# Designing a minibinder for a Nitrospira PBS-linker domain-containing protein

The site on this Nitrospira PBS-linker domain-containing protein posed a mixed chemical problem. Its largely helical surface placed greasy side chains among polar and charged ones, so a binder had to cover nonpolar patches without leaving polar groups buried and unpaired.

Target sequence, possibly one domain of the protein: MLGISAPCFSEVEAAKEWAPQEVTAILAQSYGQLLMRPMGMEPSSLQKNEADQQRYMVQSGYALQLAKGEKSVKQIVEAIALSSEFNAKWITPHMGTAQTGSAPGVPPVAAPEKAIDSLYCALLGRRVDSVSLASARKDLVSSGFERVIRDVIDGKEYRDRFGDAKVPQVSSEKQAAVGCPQVAL

Starting 67-residue minibinder: MLERAIRIYDRVKRYGKKYPGDKEKIREILEEAKEELKELLKEDGSDNSWLIQIILGRVKFKLRKLQ

This is the structural model for those sequences.
Amino acid sequence: MLGISAPCFSEVEAAKEWAPQEVTAILAQSYGQLLMRPMGMEPSSLQKNEADQQRYMVQSGYALQLAKGEKSVKQIVEAIALSSEFNAKWITPHMGTAQTGSAPGVPPVAAPEKAIDSLYCALLGRRVDSVSLASARKDLVSSGFERVIRDVIDGKEYRDRFGDAKVPQVSSEKQAAVGCPQVAL
Amino acid sequence: MLERAIRIYDRVKRYGKKYPGDKEKIREILEEAKEELKELLKEDGSDNSWLIQIILGRVKFKLRKLQ
């Protein structure tokens, strides 16, 4: 008789199965907060350009995963935060360069501290602290922003505030009040 | 009705893995799923109909891209 010493056996247990109205609310909140746009699951999207079609397929896939209990809300948030669209809105615009004192012919050096700060603002609604910044810089160098994003979402602060069932909700007014970078679209 | 629609879609996914690259078999599977989902929508008057419509939309899109 084996495998009863712990519930560590293989397959992750199914997450909560969300009702259709809850699925809609979760996805609208996720896309609004993380990508600052509505979700694009209107059937007419399939008859528009390739980008709208792809958005429909990705977003409807998340809807099915939530309804089936295959993914938690946290896992959907993570998938969106790892997307190229999230990167373009929260990370790339804030990848500054250390330009002060740069000599001619020396390439600009990326200065990712503002991008890490932006990421903390997007996911936690606050500026990054010095300890977390130091850790994030090391992970960024070794493993990229993907690792930094996962560390935030899997971290204690995220877990305590949102668990696996809540979408991060931070108003742009609160972000501005704590000095978070504004994300323009 | 939603559970039935999910089972239809899961069958499509299983058969897609079973016959990778067999466009004619995949088309046959998708066409059958499309008709089954249309019939479910005729029977369903619940709050779940939009999710069934989403599943149908995904099947129609896959059929269109299969070429």
């Amino acid at each position: 008789m084996l495998g009863i010493s712990a519930p560590c056996f293989s397959e992750v247990e199914a997450a909560k199965e969300w009702a259709p109205q809850e699925v809609t609310a979760i996805l609208a909140q996720s896309y609004g907060q993380l990508l600052m746009r509505p979700m694009g699951m209107e059937p007419s999207s399939l008859q528009k350009n390739e980008a709208d079609q792809q958005r429909y397929m990705v977003q409807s896939g998340y809807a099915l995963q939530l309804a089936k209990g295959e993914k938690s809300v946290k896992q959907i948030v993570e998938a969106i935060a790892l997307s190229s669209e999230f990167n373009a809105k929260w990370i790339t615009p804030h990848m500054g360069t250390a330009q002060t004192g740069s000599a001619p012919g020396v390439p600009p050096v990326a200065a990712p501290e503002k991008a890490i700060d932006s990421l903390y603002c997007a996911l936690l609604g606050r500026r990054v602290d010095s300890v977390s910044l130091a850790s994030a810089r090391k992970d960024l160098v070794s493993s990229g922003f993907e690792r930094v994003i996962r560390d935030v979402i899997d971290g204690k602060e995220y877990r305590d505030r949102f668990g696996d069932a809540k979408v991060p909700q931070v108003s742009s007014e609160k972000q501005a009040a704590v000095g978070c970078p504004q994300v323009a679209l | 009705m939603l559970e039935r629609a999910i089972r239809i879609y899961d069958r499509v996914k299983r058969y897609g893995k079973k016959y990778p690259g067999d466009k004619e078999k995949i088309r046959e599977i998708l066409e059958e799923a499309k008709e089954e989902l249309k019939e479910l929508l005729k029977e369903d008057g619940s709050d779940n109909s939009w999710l069934i419509q989403i599943i149908l939309g995904r099947v129609k899109f896959k059929l269109r891209k299969l070429q």

The binder met the target mainly through helix 3, with further contacts from helix 1. A script chose the swaps, and each variant was built on and compared with the template, the best design up to that point. All structures and binding outcomes here were computer predictions, not measurements.

## 1. L51Q

L51Q was predicted to weaken binding greatly. Leu51, on binder helix 3, had rested against the target's Pro20, whereas the glutamine variant could not be placed reliably. A polar amide probably made a poor partner for the nonpolar proline ring.

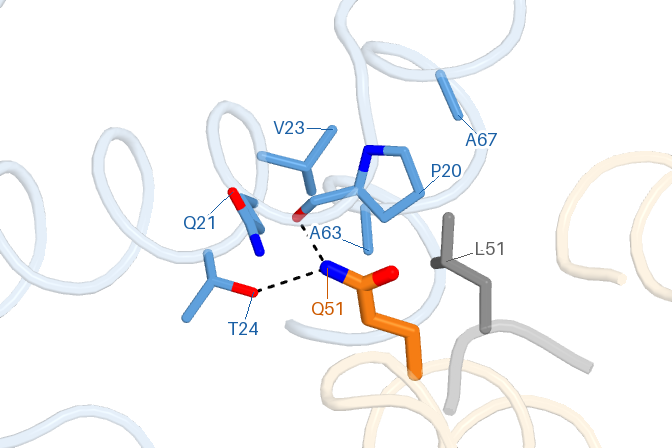
L51Q near target Pro20, Val23 and Ala63, with the old side chain gray, the new one orange and target residues blue. Here and below, any dashes link polar atoms that lie close in one sampled model; the description keeps to bonds found in a majority of the models.

## 2. I6E + Y9M + G57I

I6E + Y9M + G57I ranked about level with the template and was not kept. On helix 1, Glu6 only grazed target Lys68, where isoleucine had packed, and Met9 gave up tyrosine's contact with target Leu64. Binder Asp10 also lost its salt bridge to Lys68. On helix 3, Ile57 reached target Tyr56, which glycine had hardly touched. Gains and losses may have cancelled.

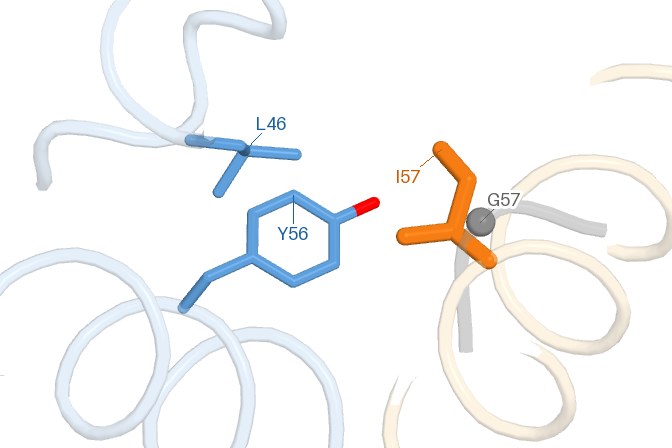
G57I beside target Leu46 and Tyr56.

## 3. R58E

R58E ranked far worse. The binder's Arg58, in the middle of helix 3, had lain against target Met57, Ser60 and Leu64, hydrogen bonding to the Met57 backbone and to Ser60. With glutamate, no dependable complex emerged. The shorter, negative side chain presumably could neither reach those partners nor donate the same bonds.

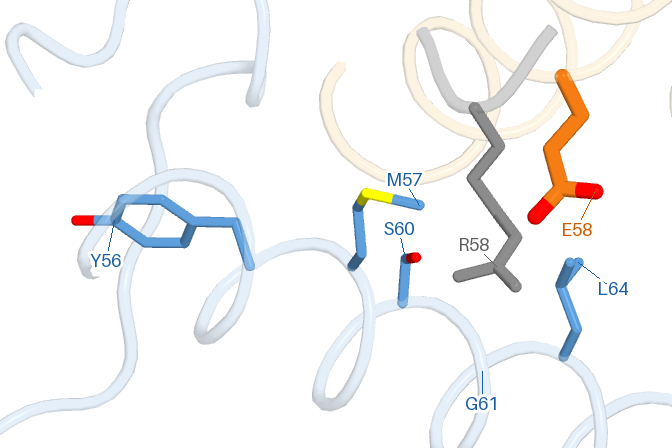
R58E with target Met57, Ser60 and Leu64.

## 4. K13S + W50S + R58T

K13S + W50S + R58T was a much poorer predicted binder. Its placement was uncertain. Ser13 removed a positive charge near target Lys68, but Ser50 discarded the large ring covering target Pro20, Val23, Thr24 and Met41, and Thr58 lacked arginine's reach. Either loss on helix 3 could have been responsible.

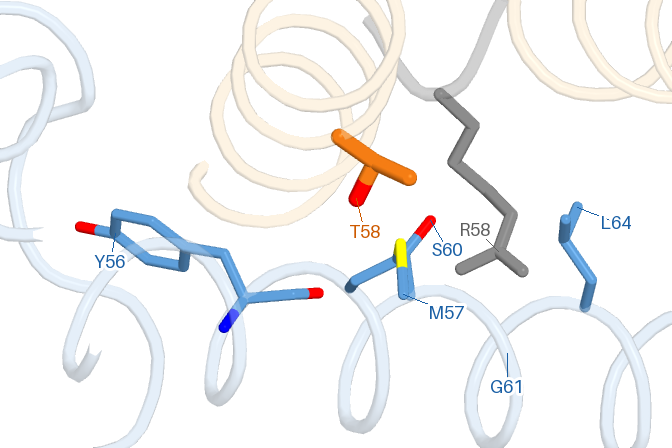
R58T facing target Met57, Ser60 and Leu64.

## 5. K13E + R58L + K65N

K13E + R58L + K65N was predicted to diminish binding sharply. No clear binding arrangement remained. Glu13 reversed the charge near target Lys68, Leu58 could not make arginine's hydrogen bonds, and Asn65 removed the charge that had paired with target Glu50. Losing Arg58 was a likely cause, though the swaps were not separated.

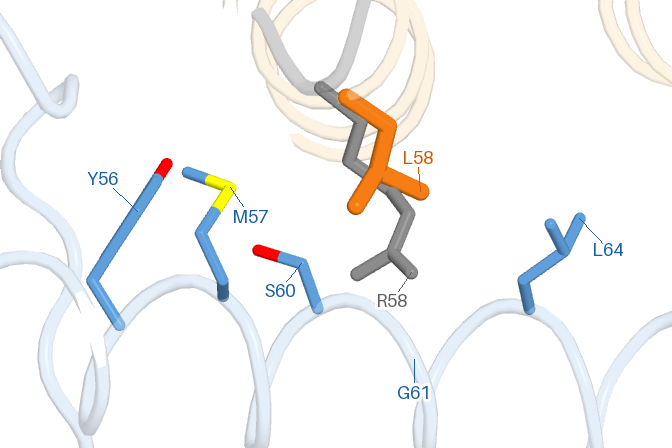
R58L near target Met57, Ser60 and Leu64.

## 6. I54Q

I54Q left predicted binding essentially unchanged, and the template stayed. Ile54, on helix 3, had packed against target Met41 and Ser60. Glutamine leaned on target Tyr56 instead and retained the backbone hydrogen bond to it. Elsewhere, binder Asp47 gained a hydrogen bond to target Gln21, while binder Trp50 left target Thr24. This position apparently had room for a flexible polar residue.

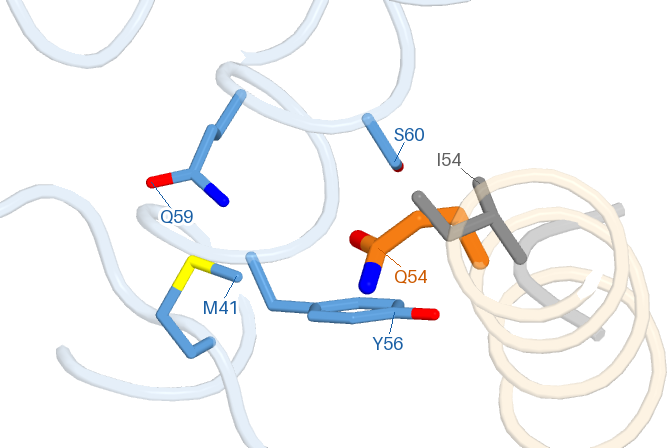
I54Q among target Met41, Tyr56 and Ser60.

## 7. I6L + Q53M + I54Y

I6L + Q53M + I54Y ranked worse. Its position on the target was unresolved. Binder Ile6 had contacted target Lys68, binder Gln53 had only brushed target Tyr56, and Ile54 had sat against target Met41 and Ser60. Tyrosine may have been too bulky for that space, but the other swaps could also have contributed.

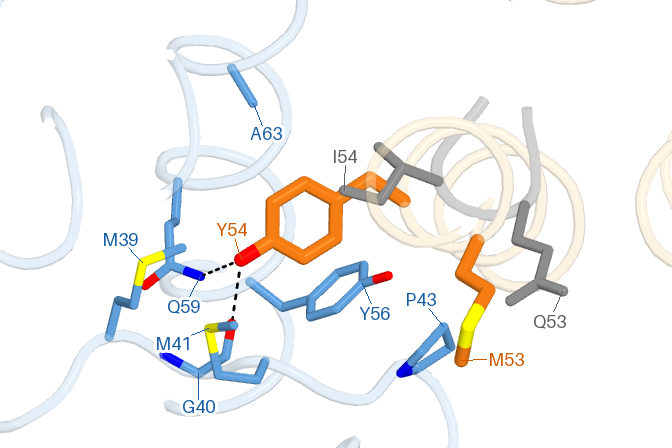
I54Y and Q53M near target Met41, Tyr56 and Gln59.

## 8. R58K

With R58K, the design was predicted to bind far more weakly. Lysine preserved the positive charge, yet the complex could no longer be modelled with confidence. Charge alone therefore seemed insufficient. Arginine's flat guanidinium group, able to donate hydrogen bonds in several directions, probably suited target Ser60 and the Met57 backbone better than lysine's amine.

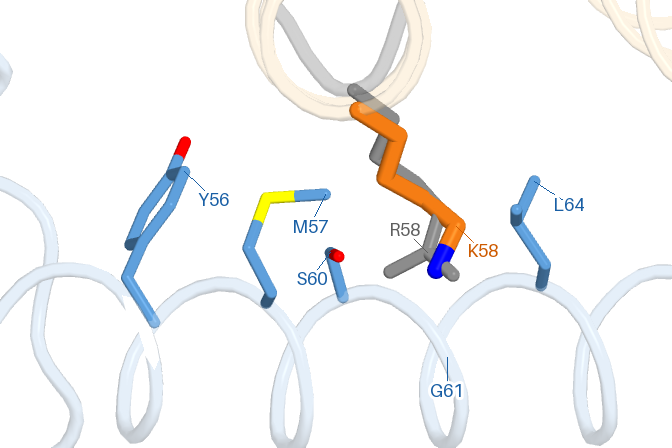
R58K beside target Met57, Ser60 and Leu64.

## 9. I55K

I55K was predicted to weaken binding severely. Ile55, on helix 3, had made a hydrophobic contact with target Leu64, and the lysine variant found no convincing fit. Bringing a charge against leucine would likely cost hydration without supplying a partner in return.

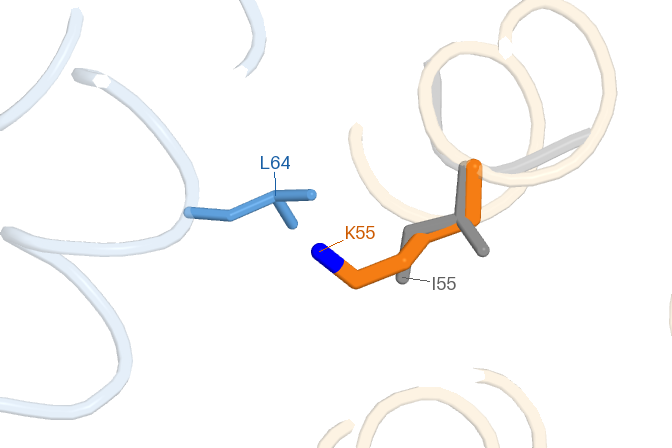
I55K near target Leu64, with the variant overlaid on the earlier design's pose.

## 10. R64A

R64A made no appreciable difference to the ranking and was not adopted. Arg64, near the end of binder helix 3, had hydrogen bonded to the backbone of target Leu46, while alanine made no lasting contact. That bond appeared dispensable, perhaps because water could replace it at the edge of the site.

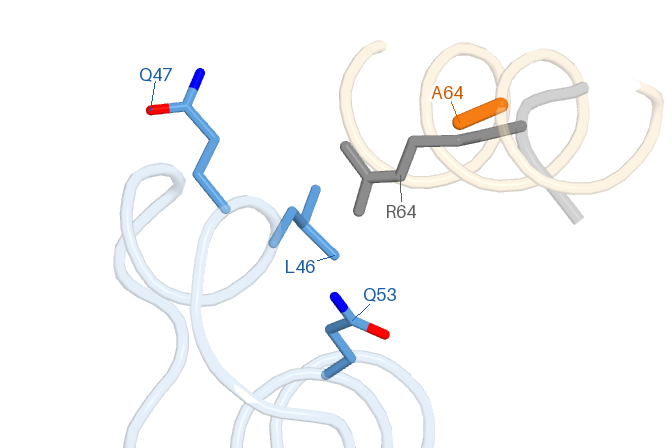
R64A near target Leu46, Gln47 and Gln53.

## 11. F61Y

F61Y was predicted to boost binding and became the template. Like phenylalanine, Tyr61 on helix 3 packed against target Leu46, Gln53 and Met57, but it also hydrogen bonded to target Glu50. The added hydroxyl plausibly helped by meeting a nearby carboxylate while the ring kept its seat.

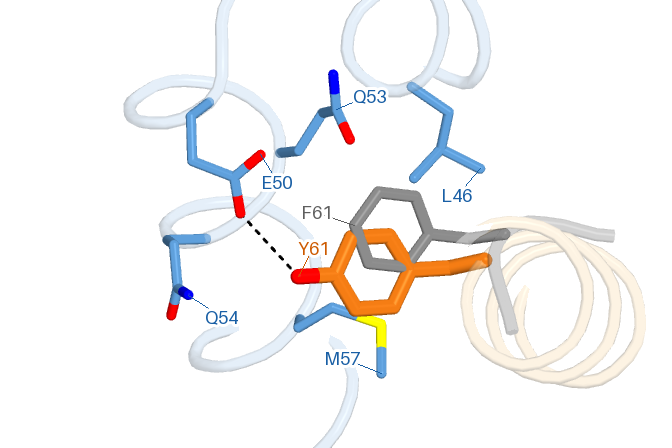
F61Y with target Leu46, Glu50, Gln53 and Met57.

## 12. I6F + I8V + N48D

I6F + I8V + N48D was neither a better nor a poorer predicted binder, so it was set aside. Phe6 extended isoleucine's contact with target Lys68 to Ala67, and binder Ile54 picked up target Leu64. Position 8 remained out of contact, and position 48 skimmed target Pro20 as either residue. The extra packing brought no evident net benefit.

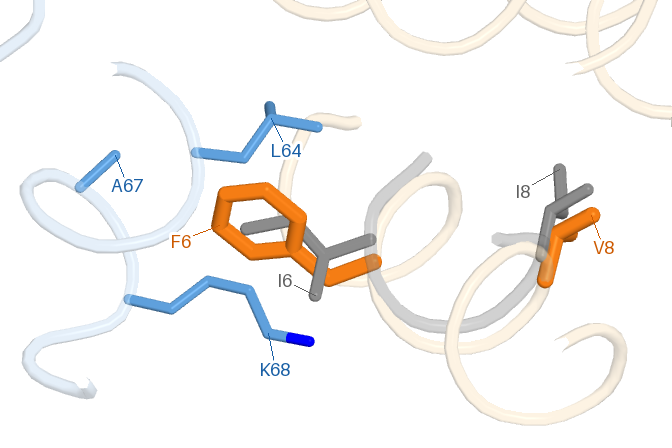
I6F and I8V, with target Leu64, Ala67 and Lys68.

## 13. E3R + I26T + I54L

E3R + I26T + I54L ranked better and replaced the template. Positions 3 and 26, on helices 1 and 2, had no steady target contact before or after. Leu54 kept isoleucine's contacts with target Met41 and Ser60, added packing on Tyr56, and showed the backbone hydrogen bond to Tyr56 seen in the starting design. Leucine's different branching may have fitted better, although it was never tested alone.

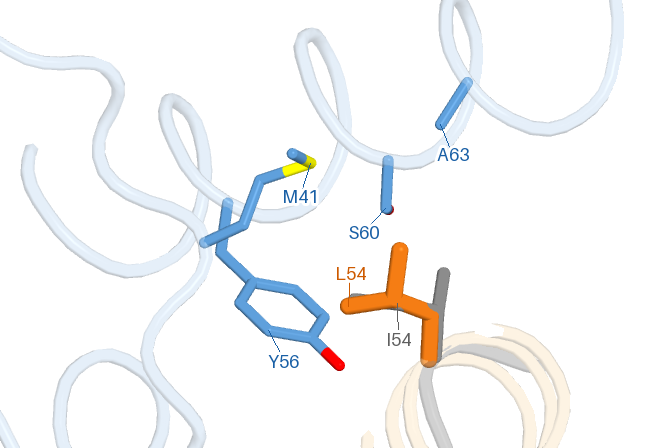
I54L among target Met41, Tyr56, Ser60 and Ala63.

## 14. I55A

I55A was predicted to bind more weakly. Alanine scarcely reached target Leu64, against which binder Ile55 had packed. Together with the larger setback from lysine, this suggested that the position needed both nonpolar character and enough bulk to span the gap.

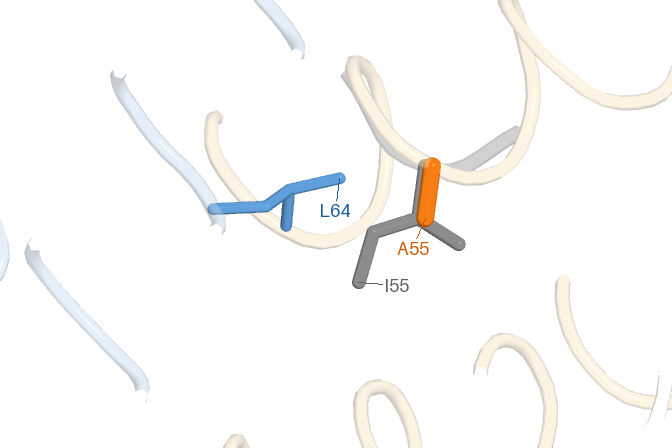
I55A opposite target Leu64.

## 15. Y61K

Y61K ranked far below the template. No trustworthy pose survived the loss of binder Tyr61, which had contacted target Leu46, Gln53 and Met57 and bonded to Glu50. Lysine could in principle have paired with Glu50, but its slender chain was probably no substitute for the broad ring shared by phenylalanine and tyrosine.

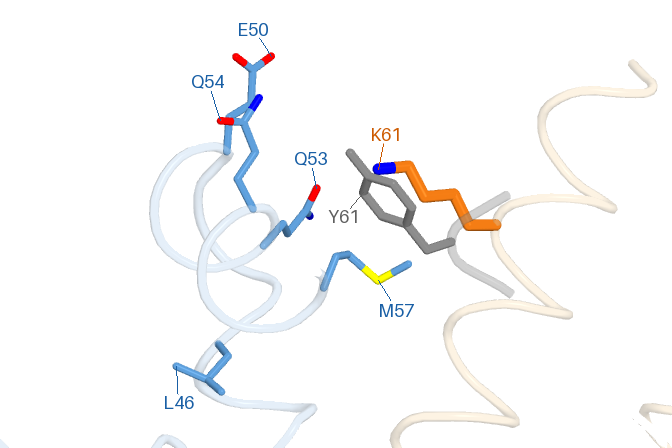
Y61K near target Leu46, Glu50, Gln53 and Met57.

## 16. W50R + L51M + R58Y

W50R + L51M + R58Y was predicted to diminish binding drastically. Its docking was ambiguous. Binder Trp50 had covered target Pro20, Val23 and Thr24, while Leu51 had only lightly touched target Ala63, Leu64 and Ala67. Arg50 put a charge at a largely nonpolar patch, and Tyr58 displaced the arginine bonded to target Met57 and Ser60. Because Arg58 went too, the cost of the other swaps remained unknown.

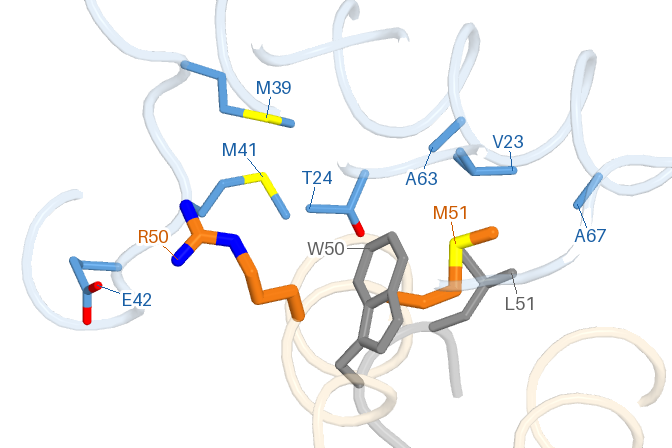
W50R and L51M near target Val23, Thr24, Met41 and Ala63.

## 17. I6F + K13E + N48D

I6F + K13E + N48D was predicted to strengthen binding and was carried forward. Phe6 again added target Ala67 to its contact with Lys68, while Asp48 only grazed target Pro20, where asparagine had packed. Glu13 made no steady contact but removed the like-charge pairing of binder Lys13 with target Lys68. Since I6F and N48D had appeared in the neutral variant 12, relief of that repulsion was a plausible explanation. That variant, however, had also carried I8V and used an earlier template.

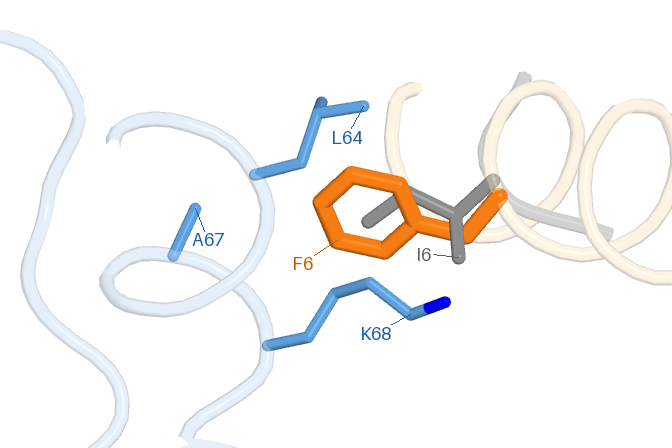
I6F beside target Leu64, Ala67 and Lys68.

## 18. G16A + L40I + D44A

G16A + L40I + D44A was predicted to bind more tightly and became the template. These positions, in helix 1, helix 2 and a loop respectively, had no steady target contact before or after. Binder Trp50 shifted from target Pro20 toward Thr24 and Met41. The contacts did not clearly explain the gain. Alanine favors helices more than glycine does, so a steadier binder fold was one possibility.

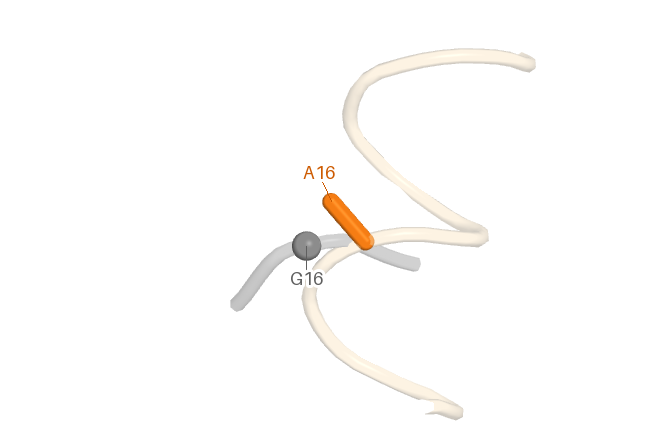
G16A, with no target residue close enough to be drawn.

## The final design

Variant 18 was the best overall and ranked far better than the start, with a confidently predicted interface. It carried E3R + I6F + K13E + G16A + I26T + L40I + D44A + N48D + I54L + F61Y.

Final sequence: MLRRAFRIYDRVERYAKKYPGDKEKTREILEEAKEELKEILKEAGSDDSWLIQLILGRVKYKLRKLQ

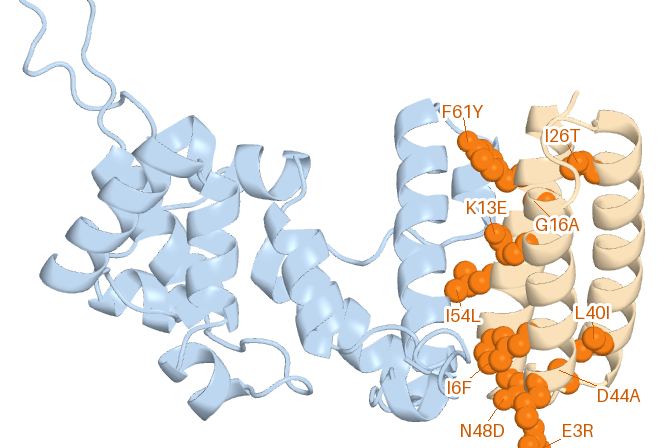
The final complex, with the target pale blue, the binder pale orange and side chains that differ from the start as orange spheres.

## What this target wants

The predictions favored a hydrophobic face on binder helix 3 around Arg58, which hydrogen bonded to target Ser60 and the Met57 backbone. Every variant lacking that arginine ranked far worse, even with lysine. Position 61 favored an aromatic ring against target Leu46, Gln53 and Met57. Tyrosine outranked phenylalanine, although its bond to target Glu50 did not persist in the final model, where binder Lys65 still paired with that glutamate.

Leu51 near target Pro20 and a sizeable aliphatic residue at 55 against target Leu64 were also favored. Trp50 covered target Val23, Thr24 and Met41, but was only replaced alongside Arg58. Position 54 was more forgiving, with glutamine tolerated and leucine retained, and the Arg64 side chain was dispensable.

On helix 1, the best design set Phe6 against target Ala67 and Lys68, paired Asp10 with Lys68, and avoided a positive charge at 13, though none of these was tested in isolation. The clearest changes to avoid, according to the predictions, were replacing Arg58, putting glutamine at 51, shrinking or charging 55, and trading the ring at 61 for lysine.